# Fitting a helical minibinder to a metagenomic tail protein

The binding site on this tail protein, known from metagenomes, poses a problem of mixed chemistry. Hydrophobic strands lie beside loops bearing aromatic rings, prolines, exposed backbone and charges of both signs. A binder has to cover the greasy parts without stranding polar groups away from water.

Target sequence: MLLDSSLILLDGSIDLAPATDTPPISTTRDAATGAAVLDLRTTGWKGLAAVLVMADAASNAGDTLTAFLEASDTEDMTGTVTGITELGKFGIADATKGIILGSEVPAIVVLRFATYKRYLRLNATVSADDSFYTVYCYVTPHPFYVVS

Starting minibinder, 93 residues: GEKERRRRFERLFYSKKAIADMEMQRKVLNTNITYKEYRKLALEKFDAIMEELKGFGISEKERQFYLNEFMYSAEYVFEFSKKYKKIRDEEDN

All structures and binding effects here are predictions from computer-built interfaces, not measurements.

The binder's helix 1 lies against target strand residues V53, Y136 and Y138 and loop residues L7 and I8. Its helix 3 runs from target Y145 and P141 to W45 and R41. Each mutant makes one swap in the best design so far and is compared with it.

## F80I

F80I appears detrimental to predicted binding. On helix 3, the binder's F80 rests against target L7, W45, L48 and P141. Isoleucine keeps W45 and P141 but loses the leucines, suggesting that a shorter, branched side chain cannot span this hydrophobic patch. F80 stays.

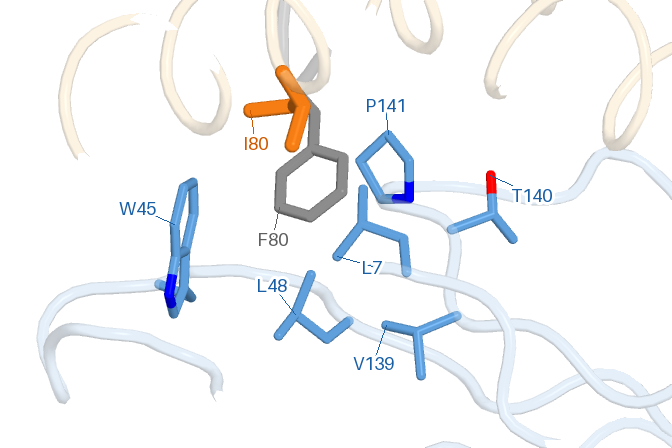
F80I, with the old side chain in gray, the new one in orange, and target L7, W45, L48 and P141 in blue. In every panel, a dashed line is a polar contact in that particular model; the text counts only contacts that most of the models share.

## E91R

E91R likely makes the binder far looser than the best design so far, according to the model. On helix 3, E91 forms salt bridges with target R41 and R118, despite lying near target D39. Arginine trades these for a hydrogen bond to the R41 backbone and brings positive charge close to R118. Lost attraction and added repulsion probably explain the drop, and E91 stays.

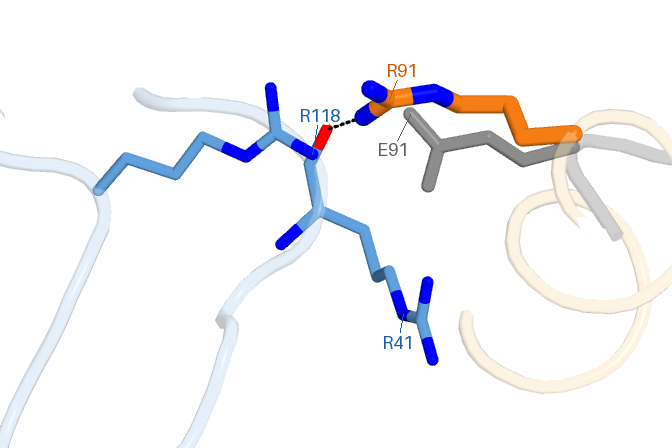
E91R beside target R41 and R118.

## L29Y

The interaction between the target and the L29Y mutant is predicted to suffer. Tyrosine keeps this helix 1 position's contact with target L7 and adds S6, but binder Q25 loses L7 and binder E69 loses target Y145. The larger ring may unsettle the surrounding fit, so leucine is retained.

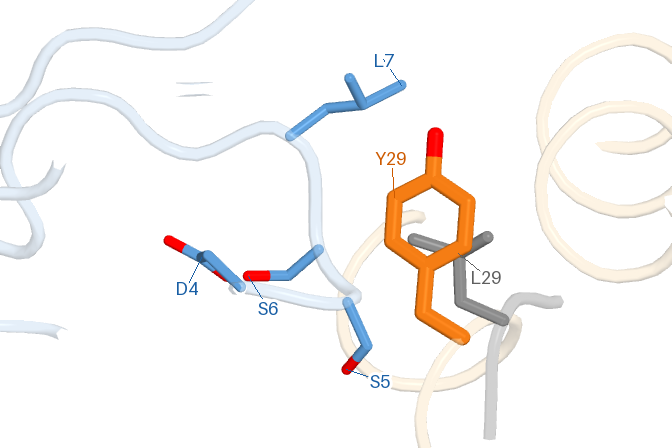
L29Y with target D4, S5, S6 and L7.

## R88D

R88D appears to weaken modelled binding. On helix 3, R88 forms a salt bridge with target D4. Aspartate pairs with target R41 instead, while binder E91 and D92 lose their bridges to that arginine. The new acid seems to compete with its own neighbors, and R88 stays.

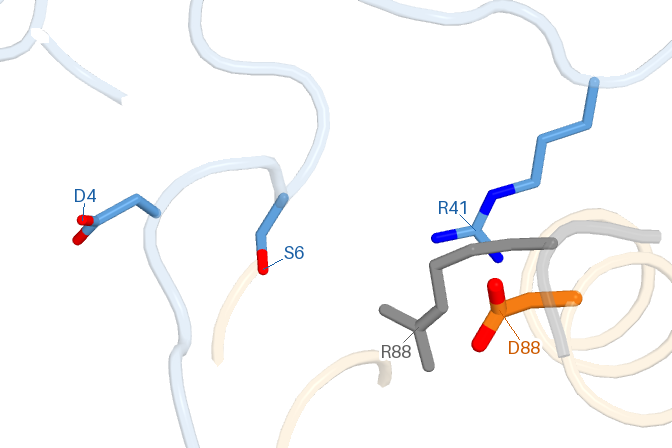
R88D with target D4, S6 and R41.

## Q25M

Q25M is expected to make the binder neither tighter nor looser. On helix 1, Q25 touches target L7 and hydrogen-bonds to the V139 backbone. Methionine gives up that bond but lies against target L7 and Y138, and binder D21 gains a hydrogen bond to Y138. The gains and losses plausibly cancel, and glutamine remains.

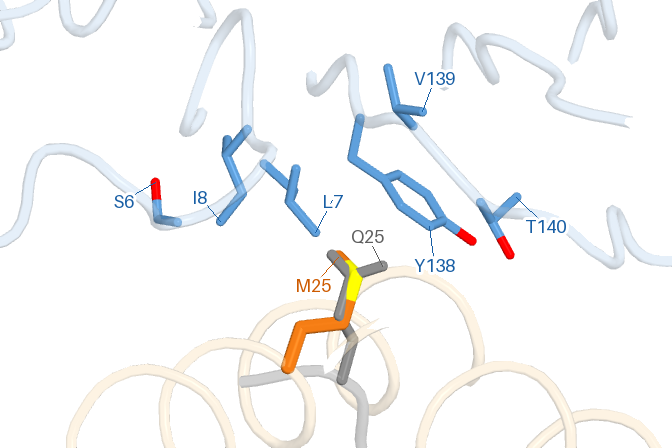
Q25M among target L7, Y138, V139 and T140.

## F80W

The computed interaction between the target and the F80W mutant suffers. Although larger than phenylalanine, tryptophan keeps only target L7 and P141, losing W45 and L48. Binder K83 also parts from W45. Shape seems to matter more than hydrophobic bulk here, and F80 stays.

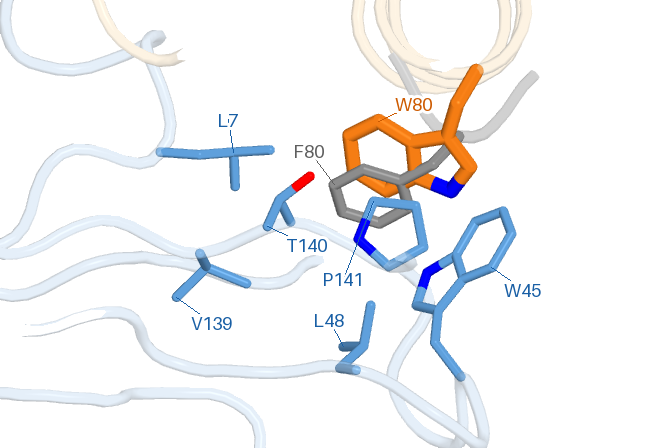
F80W with target L7, W45, L48 and P141.

## Q25Y

Q25Y appears highly detrimental to predicted binding. The mutant cannot be placed reliably on the target, so its contacts are unknown. A rigid ring may not fit beside target L7 and V139, where flexible glutamine and methionine both do. The swap is dropped.

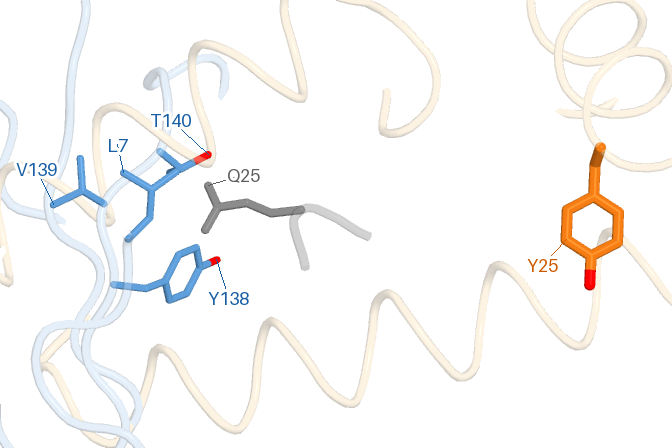
Q25Y laid onto the earlier design's pose, with target L7, Y138, V139 and T140.

## S73H

S73H likely makes the binder tighter in the model. Serine at this helix 3 position only grazes target P143, whereas histidine lies against P143 and F144 and hydrogen-bonds to the P141 backbone. These contacts may help, but so may simply removing serine, which is a poor helix former. S73H is carried forward.

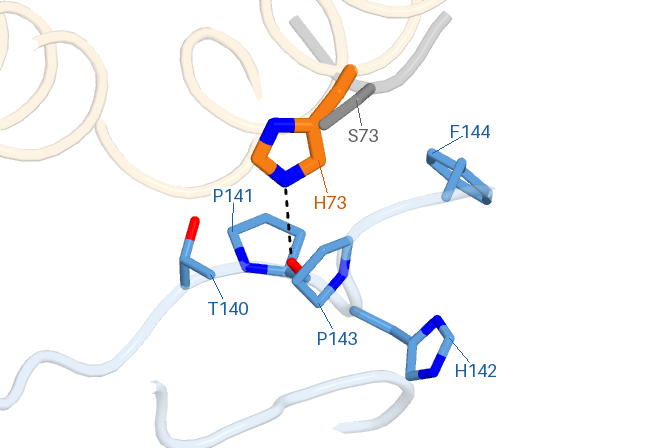
S73H beside target P141, H142, P143 and F144.

## S15V

The interaction between the target and the S15V mutant is predicted to benefit. On helix 1, serine hardly reaches target V53, while valine nestles against target A55, P106, A107 and I108. A compact hydrophobic group probably suits this nonpolar surface better than a hydroxyl does. The best design so far now carries S15V/S73H.

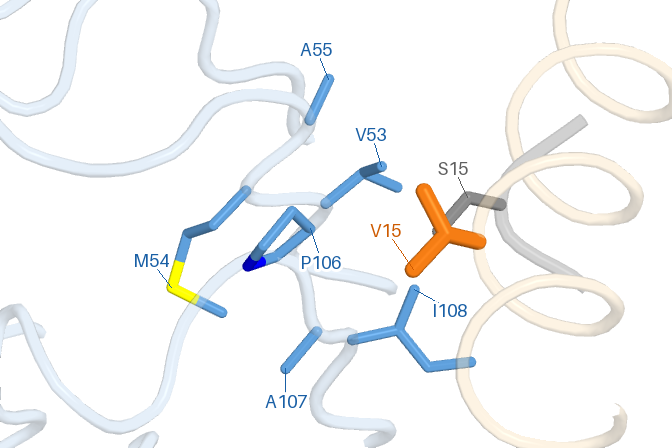
S15V with target V53, A55, P106, A107 and I108.

## A18T

A18T appears very damaging to computed binding. On helix 1, A18 touches target V53 and makes a backbone hydrogen bond to target Y138. Threonine keeps these and adds packing against Y138, yet binder Q25 loses target L7 and binder N30 loses its hydrogen bond and packing with target D4. A branched side chain in a tight space may nudge the helix out of position. Alanine stays.

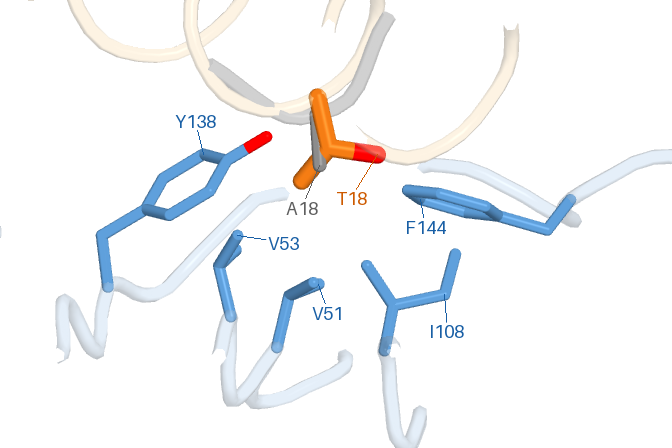
A18T with target V51, V53, I108 and Y138.

## F80M

F80M is expected to make the binder looser than the best design so far. Methionine holds target W45 and P141 but, like isoleucine, lets go of L7 and L48. Binder N30 also loses target D4, and binder Y84 loses target S6. A flexible chain apparently cannot fill the patch as a flat phenyl ring does, and F80 is kept.

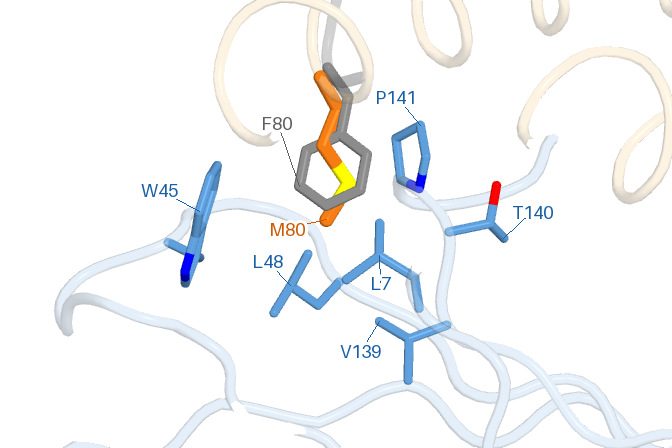
F80M among target L7, W45, L48 and P141.

## H73A

The predicted interaction between the target and the H73A mutant is essentially unaffected. Alanine gives up the hydrogen bond to target P141 and the packing against P143, and merely brushes F144. Those contacts therefore seem dispensable. The earlier gain may owe more to replacing serine, since alanine is an excellent helix former. With nothing gained, H73 stays.

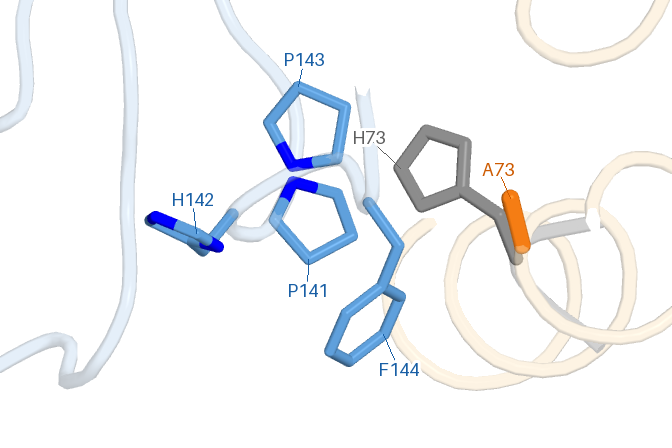
H73A with target P141, H142, P143 and F144.

## Y72L

Y72L appears inconsequential for modelled binding. On helix 3, Y72 leans on target F144, whereas leucine finds no lasting partner. Meanwhile, binder E69 picks up target Y145 and binder F80 picks up target T140. Either these compensate or the ring contributes little. Tyrosine is retained.

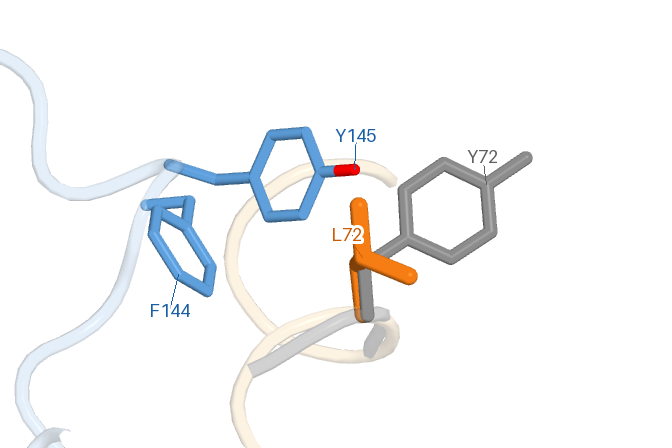
Y72L near target F144 and Y145.

## R88H

R88H likely makes for a looser binder in the model. Histidine touches target L3 and hydrogen-bonds to target R41, but arginine's salt bridge to target D4 disappears. Binder N30 also loses D4, and binder Q25 loses target L7. As with aspartate, the result suggests that this position needs a long, positive side chain to reach D4. R88 stays.

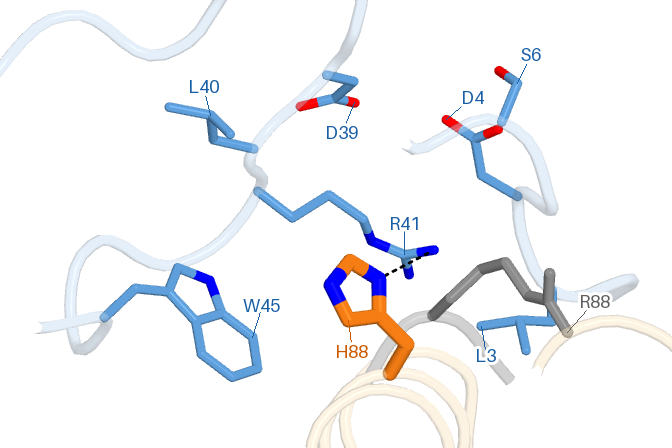
R88H with target L3, D4 and R41.

## M22F

The computed interaction between the target and the M22F mutant is about the same. On helix 1, both side chains sit against target I8, Y136 and Y138. Nearby, binder A18 gains target I108 and binder R26 bonds to the target S6 backbone, while binder I19 loses Y136. The patch seems to accept either hydrophobic shape, and methionine remains.

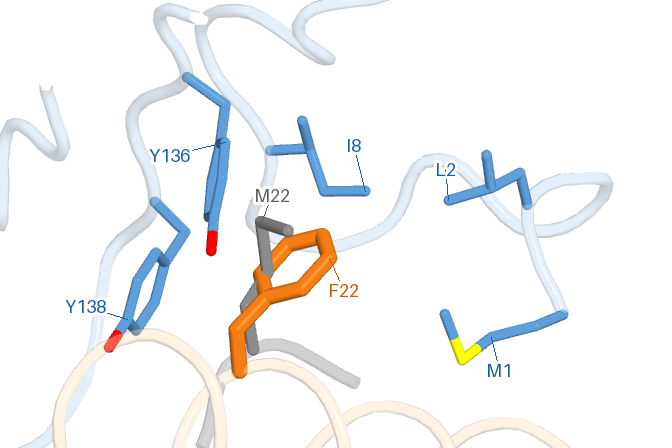
M22F against target I8, Y136 and Y138.

## D21F

D21F appears beneficial to predicted binding. At this helix 1 position, aspartate and phenylalanine both just skim target Y138, so direct contacts do not explain the gain. The new packing is on helix 3, where binder Y72 and Y76 meet target P143 and binder V77 meets target P141. Exchanging a charge for a ring may help the helices settle, though this is uncertain. D21F is carried forward.

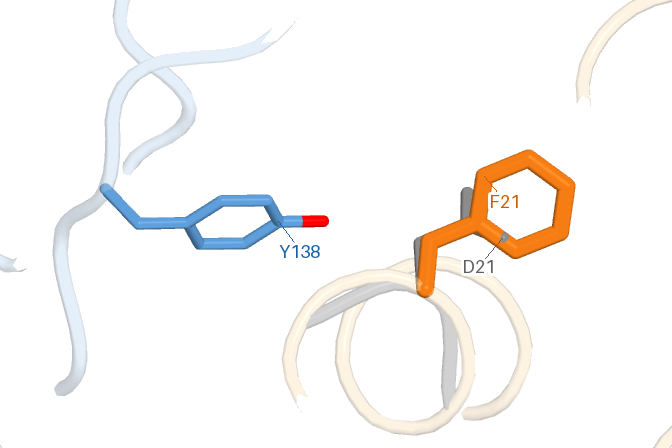
D21F beside target Y138.

## S15V/D21F/S73H

The best design overall combines S15V/D21F/S73H. It is predicted to bind far better than the starting design, and its interface is modelled with confidence.

Final sequence: GEKERRRRFERLFYVKKAIAFMEMQRKVLNTNITYKEYRKLALEKFDAIMEELKGFGISEKERQFYLNEFMYHAEYVFEFSKKYKKIRDEEDN

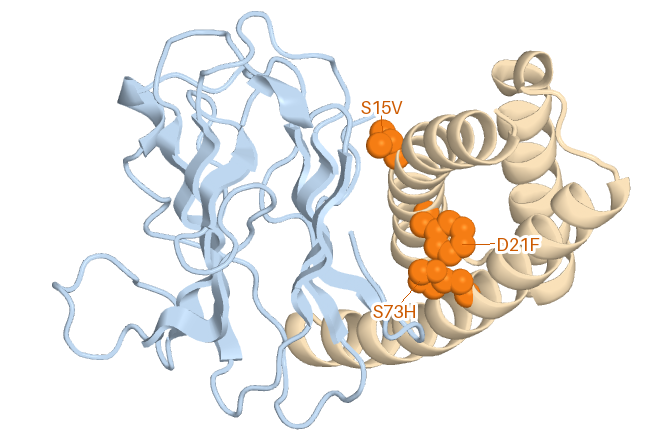
The final complex, with the target in pale blue, the binder in pale orange and the S15V/D21F/S73H side chains as orange spheres.

## What this target wants from a binder

On the binder's helix 1, the predictions favor hydrophobic side chains sized to their sites: valine at 15 against target P106 to I108, a small alanine at 18, methionine or phenylalanine at 22, and leucine over tyrosine at 29. Position 25 accepts flexible glutamine or methionine. Phenylalanine is preferred to aspartate at 21, apparently for indirect reasons.

On helix 3, they favor phenylalanine at 80 among target L7, W45, L48 and P141. Binder Y84 and I87 extend this packing in the models, though neither is varied. Charges do best when complementary, with arginine at 88 facing target D4 and glutamate at 91 facing target R41 and R118. Near the target's C-terminal loop there is more freedom: binder position 72 takes tyrosine or leucine, and at 73 histidine outperforms serine, with alanine doing about as well as histidine.

The predictions argue against reversing the charge at binder position 88 or 91, replacing F80, putting threonine at 18 or placing tyrosine at 25. They also favor judging a swap across the whole interface, because a new local contact can come with losses elsewhere.